How can a small protein hold a surface that is part oily, part charged and part bare backbone? This site on competence protein CoiA from Brevibacillus laterosporus combines helices bearing aliphatic and aromatic side chains, a strand offering backbone hydrogen bonds, and several lysines and an arginine. The binder is a 70-residue minibinder. All structures and binding effects described here are computed predictions, not experimental results.

Target sequence: MFKAKVLNDNTIINLKSKYWSDKRESLKKMNRNQGFVCQSCLKKVVLAWAANPKTAPHFRHNPKNIDCDQNDESTKHAKGKELIYQYFVKKYKNIAEEIDIEHHIPQTGQIADVYIKFKNGQEWAIEYQRSNMSLDTLIRRRELYAKANIRDI

Starting binder: SPPPPPLARFLRRLIFFLFPLVIKEEGESWRLVEAEVEVDEDGDFIVVTFKFKADSGEVVTITISVFRKR

Predicted starting complex, target first:
Amino acid sequence: MFKAKVLNDNTIINLKSKYWSDKRESLKKMNRNQGFVCQSCLKKVVLAWAANPKTAPHFRHNPKNIDCDQNDESTKHAKGKELIYQYFVKKYKNIAEEIDIEHHIPQTGQIADVYIKFKNGQEWAIEYQRSNMSLDTLIRRRELYAKANIRDI
Amino acid sequence: SPPPPPLARFLRRLIFFLFPLVIKEEGESWRLVEAEVEVDEDGDFIVVTFKFKADSGEVVTITISVFRKR
């Protein structure tokens, strides 16, 4: 997650914003002193921002909340969401009124991965989801490959 | 009816530019297995869904909700 709410303050921190994207030390202090919560489930999240990061700065649930749609965002999912956001900024900034990542949509109560409002008033919400086949489907598929042919398709 | 010009342009770009940008970094072969357009009967939304599947069994779904103005 690239956004979180400050505990007891309703302020939203956006790690992709111009203002916060270079405020590592300030945000680390806020993480210890005030704390952060998920925009969706309001349960505790922590800032992950190492001094020499291999991944982008982000928030994650601690402890995990398996009932939250925003729980356990993979590095692949976070990267894909960021690439979609950067694409929209690069391509549409001249005809957009607003382009946002992890945007709350009042009409649905949901958080869109990427949001764009065009100057003509049209709004797009883009959801990017990763999933795996069910365990049964995956087992059945492996058995079919083993029986029919070991060559790739 | 034909889709609005911005949506039609986005659909073309999704297939040729956005999907490779998002998925090509995975190093897997991906195939489009579902493309669906739904219109809410109240007229508030147009929802476009694409599903891509890898040989590993991983699925990527991209859903675009287009808000129709009243």
């Amino acid at each position: 997650m690239f956004k979180a709410k400050v505990l007891n303050d309703n302020t939203i921190i956006n790690l992709k914003s111009k203002y916060w994207s270079d405020k590592r030390e300030s945000l680390k202090k806020m993480n210890r002193n005030q704390g952060f919560v998920c925009q969706s489930c309001l349960k505790k999240v922590v800032l992950a921002w190492a001094a020499n990061p291999k991944t982008a700065p982000h928030f994650r649930h601690n402890p995990k909340n398996i009932d939250c749609d925003q729980n356990d965002e993979s590095t692949k999912h976070a990267k894909g969401k960021e690439l979609i956001y950067q694409y929209f900024v690069k391509k549409y900034k001249n005809i957009a009124e607003e382009i946002d990542i992890e945007h709350h949509i009042p009409q649905t109560g949901q958080i869109a991965d990427v949001y764009i409002k065009f100057k003509n008033g049209q709004e797009w919400a883009i959801e990017y989801q990763r999933s795996n086949m069910s365990l049964d489907t995956l087992i059945r598929r492996r058995e079919l490959y083993a029986k029919a042919n070991i060559r790739d398709i | 009816s034909p889709p609005p010009p911005p949506l039609a342009r986005f659909l073309r770009r999704l297939i040729f530019f956005l999907f490779p940008l998002v998925i090509k970094e995975e190093g897997e072969s991906w195939r489009l297995v579902e493309a669906e357009v739904e219109v809410d009967e109240d007229g508030d939304f147009i929802v476009v869904t694409f599903k891509f599947k890898a040989d590993s069994g991983e699925v990527v779904t991209i859903t675009i909700s287009v808000f129709r103005k009243r």

At the outset, the binder's first helix lays Phe10, Phe17, Leu18, Leu21 and Val22 against a target patch that includes Leu83, Ile84, Tyr87, Phe88 and Trp124. Its third strand, from Val59 to Phe67, pairs with the target strand between Glu123 and Ser131. Binder Glu26 and Glu58 form salt bridges with target Arg130, and Glu26 also pairs with target Lys76.

Each trial makes one substitution in the reference, which is the starting binder until a variant outperforms it.

## Trial 1: R13K

What happens when R13K exchanges one positive side chain for another in the first helix? Predicted binding is essentially unchanged. Binder Arg13 lies near the like charge of target Lys91, while the lysine makes no lasting contact. The binder moves somewhat and its Ile62 meets target Ile84, with no net benefit. The reference stays.

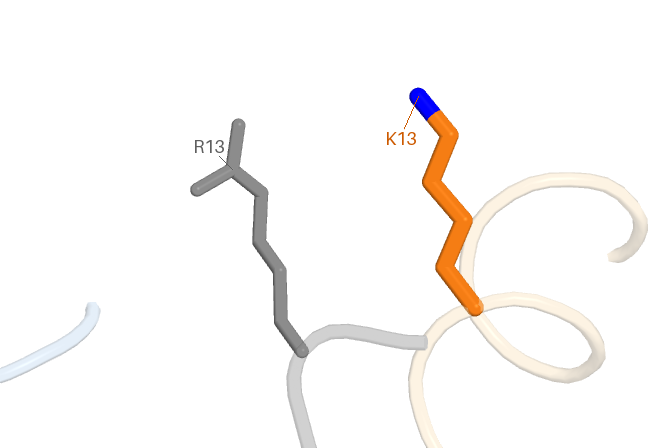
R13K, with the old binder overlaid on the new pose and no target residue near enough to draw; close-ups show the old side chain in gray, the new in orange and target residues in blue. Only one of the repeated predictions is pictured each time, with dashes for its possible hydrogen bonds; the description keeps to bonds found in a majority of the models.

## Trial 2: T61V

Does it matter if T61V replaces a hydroxyl with a methyl in the third strand? No appreciable change in binding is predicted, and the reference is retained. Both residues hydrogen-bond to target Gln129 through the backbone, which probably makes the hydroxyl dispensable. A shift brings binder Trp30, Ile62 and Lys69 against target Arg130, Ile84 and Gly121, respectively, without paying off.

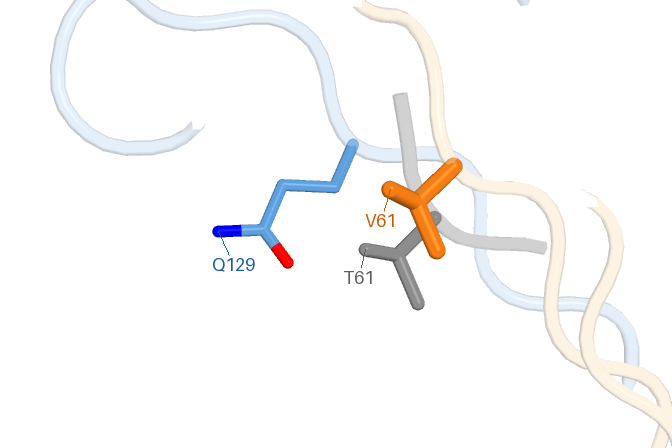
T61V beside target Gln129.

## Trial 3: R13I

What if R13I puts a branched hydrocarbon in the first helix? Predicted binding stays level, so the reference stands. The like-charge pairing with target Lys91 disappears, and isoleucine finds no steady partner. As the binder resettles, its Ile62 reaches target Ile84 and its Asp44 gains a backbone hydrogen bond to target Asn149, while its Phe10 leaves target Trp124.

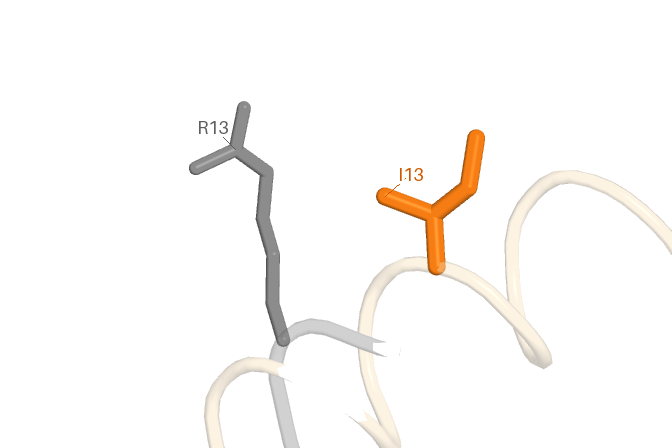
R13I, with the old binder overlaid on the new pose and no target residue within drawing range.

## Trial 4: I62E

How does the third strand respond to a negative charge from I62E? The substitution is predicted to impair binding severely and is discarded. Binder Ile62 only grazes target Ile126, Glu127 and Tyr128, yet the glutamate variant cannot be placed reliably on the target. A charge may be costly in these sheltered surroundings, or isoleucine may support the binder's own fold.

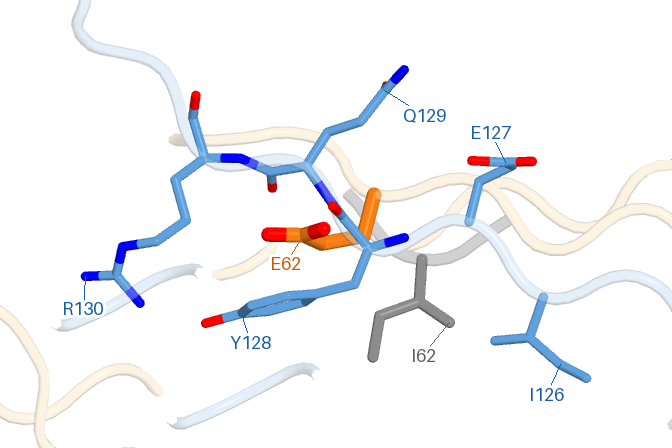
I62E laid onto the reference pose, with target residues Ile126 through Arg130.

## Trial 5: I64M

What comes of I64M, which gives the third strand a flexible nonpolar side chain? It is predicted to impair binding, and the reference remains. Binder Ile64 rests against target Ile126, whereas methionine leaves the binding arrangement uncertain. Isoleucine branches at its beta carbon, which favors strands, so the loss may concern shape more than oiliness.

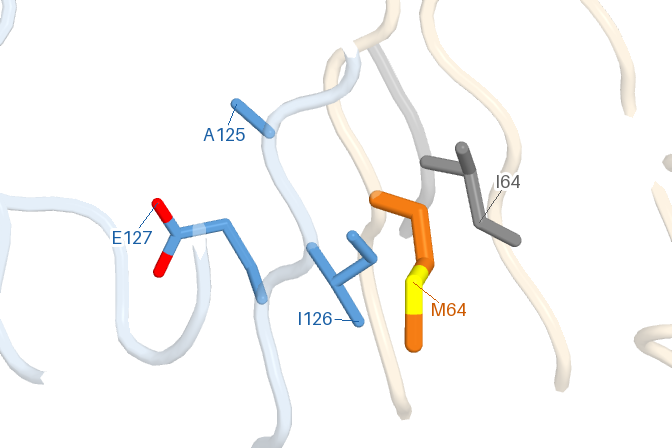
I64M laid onto the reference pose, near target Ala125, Ile126 and Glu127.

## Trial 6: V60S

What does a small polar residue do early in the third strand? V60S is predicted to impair binding and is dropped. Binder Val60 nestles against target Tyr128 and Arg130. Serine just brushes Arg130, and the binder adopts a different pose. Valine's methyl groups likely supply nonpolar surface that serine cannot replace.

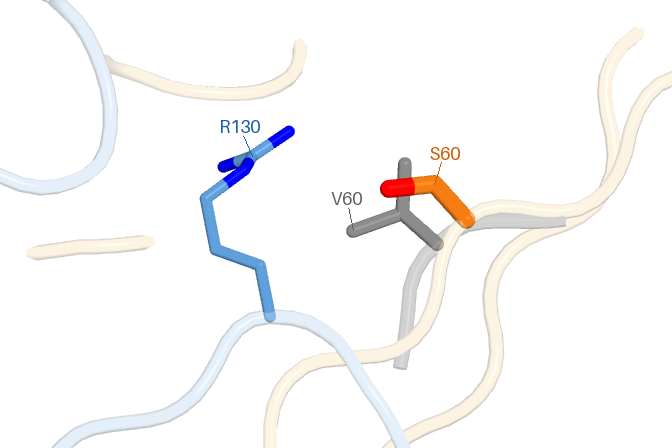
V60S near target Arg130, with the old binder overlaid on the new pose.

## Trial 7: I62T

How does I62T fare, keeping the beta branch while adding a hydroxyl? It is predicted to impair binding sharply, leaving the reference in place. The light contact of binder Ile62 with target Ile126, Glu127 and Tyr128 gives way to a complex with no dependable geometry. Since neutral threonine suffers as glutamate does, the likely requirement is nonpolar bulk.

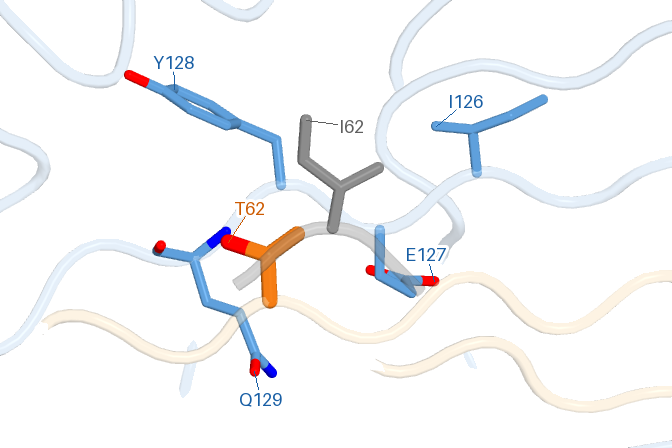
I62T laid onto the reference pose, with target Ile126, Glu127, Tyr128 and Gln129.

## Trial 8: F67Y

What follows when F67Y adds a hydroxyl to the ring late in the third strand? Binding is predicted to be much the same, and the substitution is not kept. Binder Phe67 touches target Ile105, Glu123 and Ala125. Of these, tyrosine keeps only Glu123, including the backbone hydrogen bond, while a shift brings binder Lys69 to target Gly121. The ring's exact seating seems flexible.

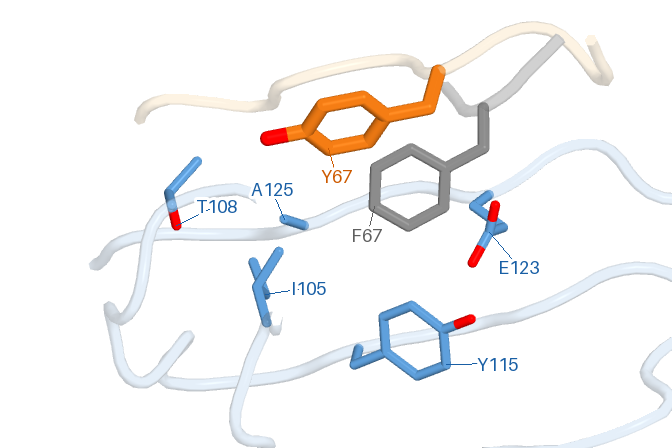
F67Y among target Ile105, Thr108, Tyr115, Glu123 and Ala125.

## Trial 9: I64L

What changes when I64L swaps isoleucine for its isomer? The model predicts that this impairs binding, so the reference holds. Where binder Ile64 meets target Ile126, leucine yields no trustworthy placement of the binder. Leucine and methionine are both nonpolar and both lack a beta branch, which supports the inference that shape matters here.

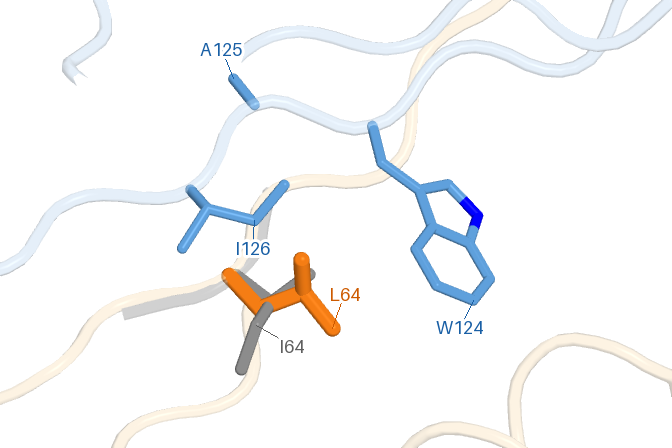
I64L laid onto the reference pose, near target Trp124, Ala125 and Ile126.

## Trial 10: V60E

What is the effect of an acidic residue early in the third strand? V60E is predicted to impair binding and is set aside. Glutamate trades valine's packing against target Tyr128 and Arg130 for a salt bridge with Arg130, and binder Glu58 loses its own bridge to that arginine.

The strand pairing also slips by two residues: binder Thr61, Thr63 and Ser65 now bond to target Ser131, Gln129 and Glu127. Together with the serine result, this suggests that nonpolar packing at position 60 helps hold the strand in place.

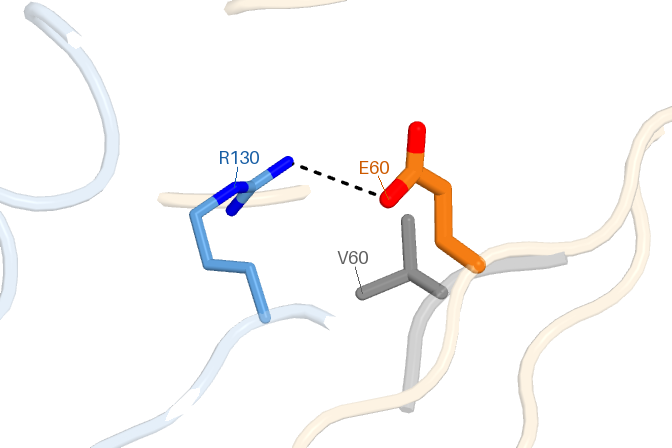
V60E near target Arg130, with the old binder overlaid on the new pose.

## Trial 11: R13M

How does a long, uncharged side chain behave in the first helix? R13M leaves predicted binding about where it was, and the reference is unchanged. Methionine removes the like charge near target Lys91 but forms no lasting contact as the binder shifts. With lysine and isoleucine also making no difference, position 13 appears to contribute little.

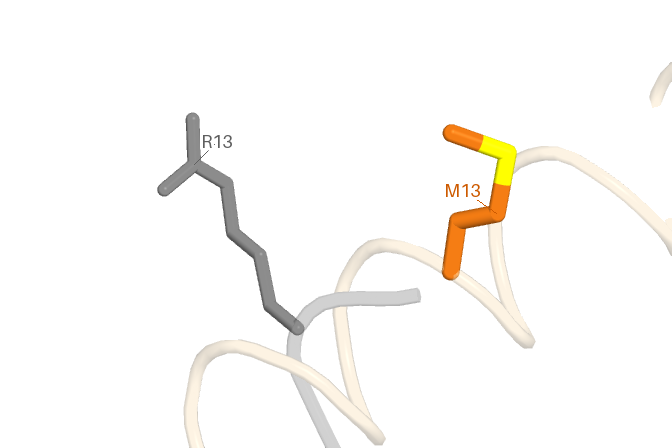
R13M, with the old binder overlaid on the new pose and no target residue close enough to show.

## Trial 12: E36R

What happens when E36R reverses a charge in the first strand? It is predicted to improve binding, and this variant becomes the reference. Neither glutamate nor arginine holds a steady contact with the target. The binder repositions, bringing its Pro4 against target Phe118 and its Phe67 against target Trp124. The benefit is presumably indirect, and the contacts do not establish its cause.

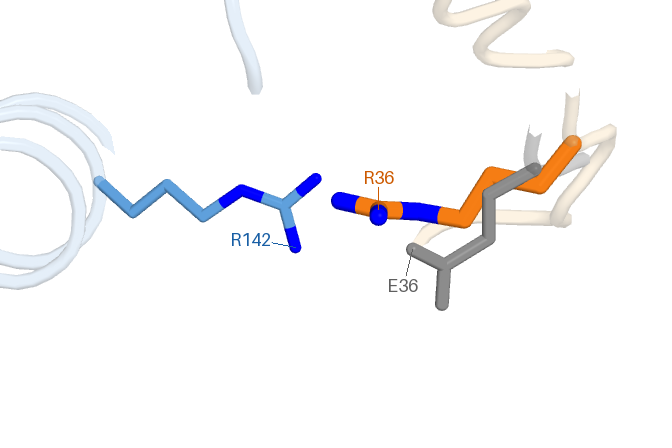
E36R and target Arg142, with the old binder overlaid on the new pose.

## Trial 13: A35E

What does A35E do, placing a negative charge next door in the first strand? The substitution is predicted to improve binding and joins E36R in the new reference. Position 35 has no steady target partner before or after.

The binder shifts so that its Leu11 and Leu14 meet target Trp124 and its Leu21 meets target Leu83. Binder Arg13 leaves the vicinity of target Lys91, and the Pro4 and Phe67 contacts gained with E36R disappear. Better seating of the helix may explain the gain, though how glutamate brings it about is unclear.

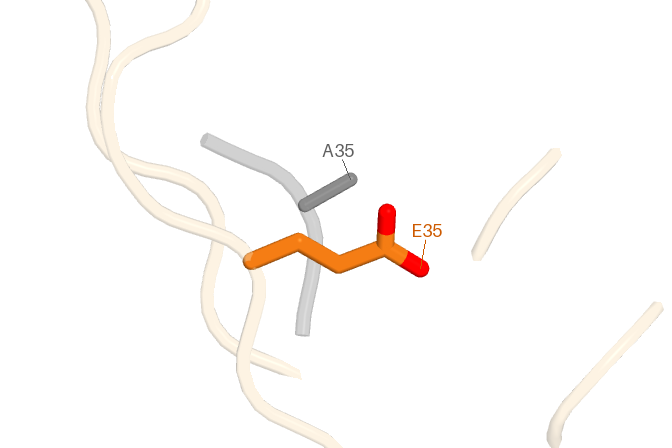
A35E, with no target residue near enough to draw.

## Trial 14: P5R

Does it matter if P5R replaces a rigid proline in the opening loop with arginine? The prediction shows no real change in binding, and the reference keeps Pro5. Neither side chain engages the target steadily. Binder Phe67 regains contact with target Trp124, to no evident advantage.

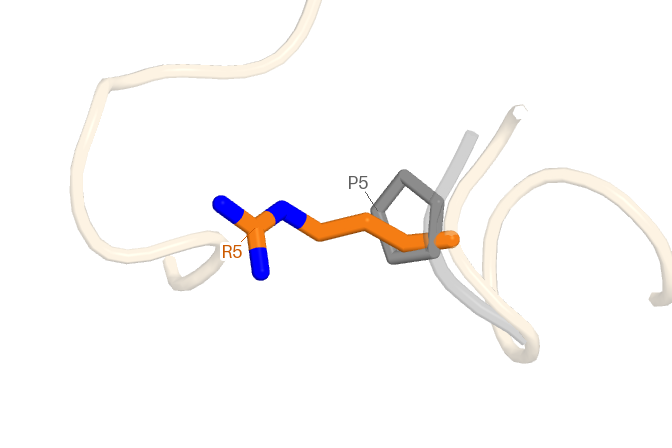
P5R, with the old binder overlaid on the new pose and no target residue in range.

## Trial 15: L14A

What results when L14A trims a first-helix side chain to a methyl group? It is predicted to impair binding greatly and is rejected. Binder Leu14 sits against target Tyr87 and Trp124, while alanine only skims target Tyr87 and Tyr92. Elsewhere, binder Leu21 gains target Tyr87, and binder Glu26 stops pressing against target Lys76. Alanine probably leaves the aromatic patch poorly filled.

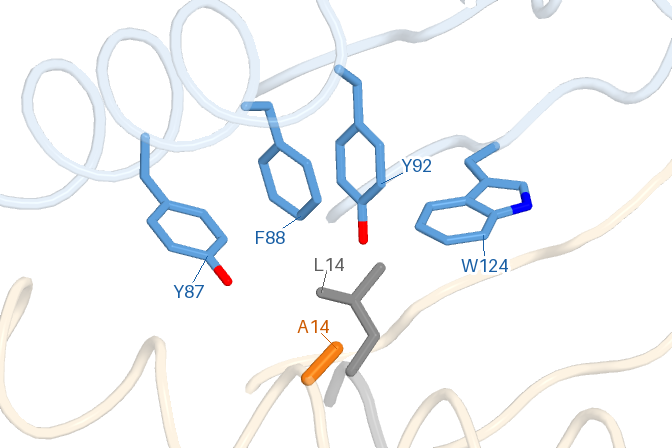
L14A among target Tyr87, Phe88, Tyr92 and Trp124.

## Trial 16: L14T

And what does threonine do at that position? With L14T, predicted binding holds roughly steady, and the reference keeps leucine. Threonine contacts target Phe88 in place of Tyr87 and Trp124, while binder Phe10 reaches target Tyr92 and binder Ile64 reaches target Trp124. A smaller residue can apparently serve if it still meets the aromatic patch and its neighbors compensate.

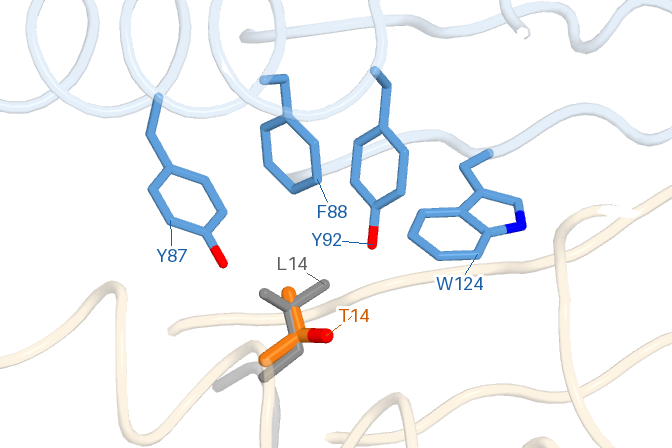
L14T among target Tyr87, Phe88, Tyr92 and Trp124.

## Trial 17: S65T

What difference does the extra methyl of S65T make in the third strand? Predicted binding is about equal, so the substitution is not carried forward. Threonine preserves the backbone hydrogen bond to target Ala125 and adds contact with target Tyr145, while binder Phe67 touches target Trp124. As at position 61, the backbone seems to do the main work.

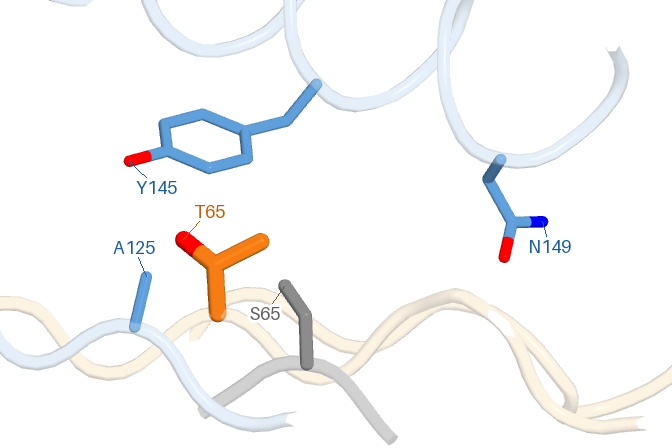
S65T near target Ala125, Tyr145 and Asn149.

## Trial 18: L14R

How does the first helix respond to the long, charged side chain of L14R? This is predicted to impair binding heavily, and the reference stays. Arginine gives up leucine's hold on target Tyr87 and Trp124 and only grazes target Tyr92 and Ile95.

The binder moves, and its Phe10, Leu21 and Val22 lose target Trp124, Leu83 and Gly80, respectively. New contacts, including a salt bridge from binder Glu28 to target Arg130, do not compensate. Unlike leucine and threonine, arginine and alanine both fail to settle against the aromatic rings, a plausible shared cause.

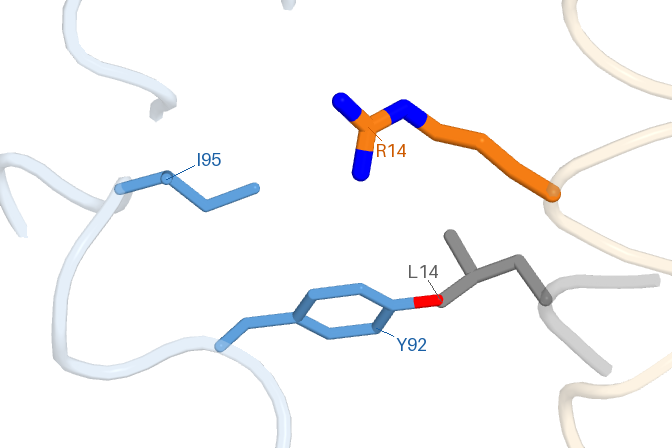
L14R near target Tyr92 and Ile95, with the old binder overlaid on the new pose.

## Trial 19: V39T

What happens when V39T introduces a hydroxyl in the first strand? No meaningful change in binding is predicted, and the reference keeps valine. Neither residue has a steady target contact. The salt bridge between binder Glu25 and target Lys79 disappears at little apparent cost.

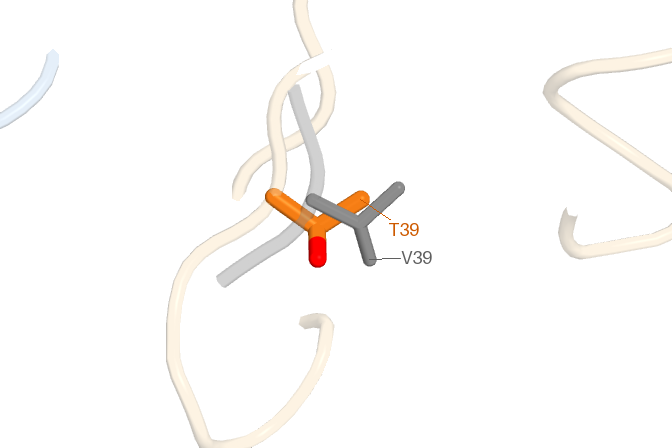
V39T, with the old binder overlaid on the new pose and no target residue nearby to draw.

## What the predictions favor

The best design carries E36R and A35E. It is predicted to bind far better than the starting binder, and its interface is modelled with confidence.

Final binder: SPPPPPLARFLRRLIFFLFPLVIKEEGESWRLVEERVEVDEDGDFIVVTFKFKADSGEVVTITISVFRKR

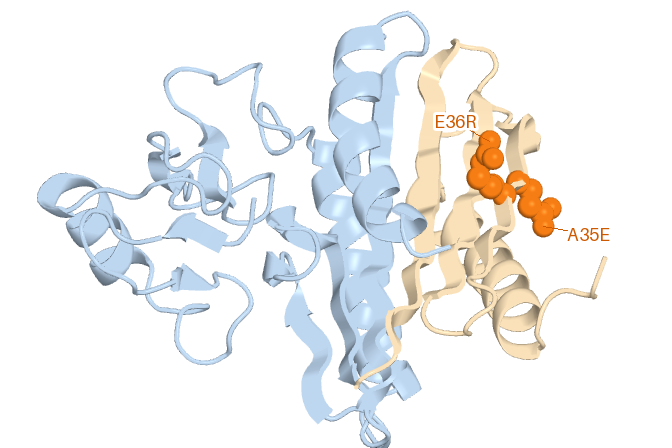
The final complex, with the target in pale blue, the binder in pale orange and the A35E and E36R side chains as orange spheres.

The predictions favor a nonpolar helix face made of binder Phe10, Leu11, Leu14, Phe17, Leu18, Leu21 and Val22, covering target Leu83, Ile84, Tyr87, Phe88 and Trp124. Position 14 needs a side chain that meets the aromatic rings: leucine or threonine serves, while alanine and arginine are best avoided. Position 13 accepts every replacement tried.

Alongside the helix, they favor a strand whose positions 59, 61, 63, 65 and 67 make backbone hydrogen bonds to the target, with room for conservative changes at 61, 65 and 67. The intervening positions are more demanding. Val60 should remain nonpolar against target Tyr128 and Arg130, Ile62 should not give way to a polar or charged residue, and Ile64 is preferred over leucine or methionine beside target Ile126.

At the rim, binder Glu26 and Glu58 complement target Arg130, and binder Glu25 forms a seemingly less important pair with target Lys79. Glu35 and Arg36 are favored too, although neither holds a steady target contact. Above all, the predictions discourage trading the nonpolar packing of the helix or strand for an extra salt bridge.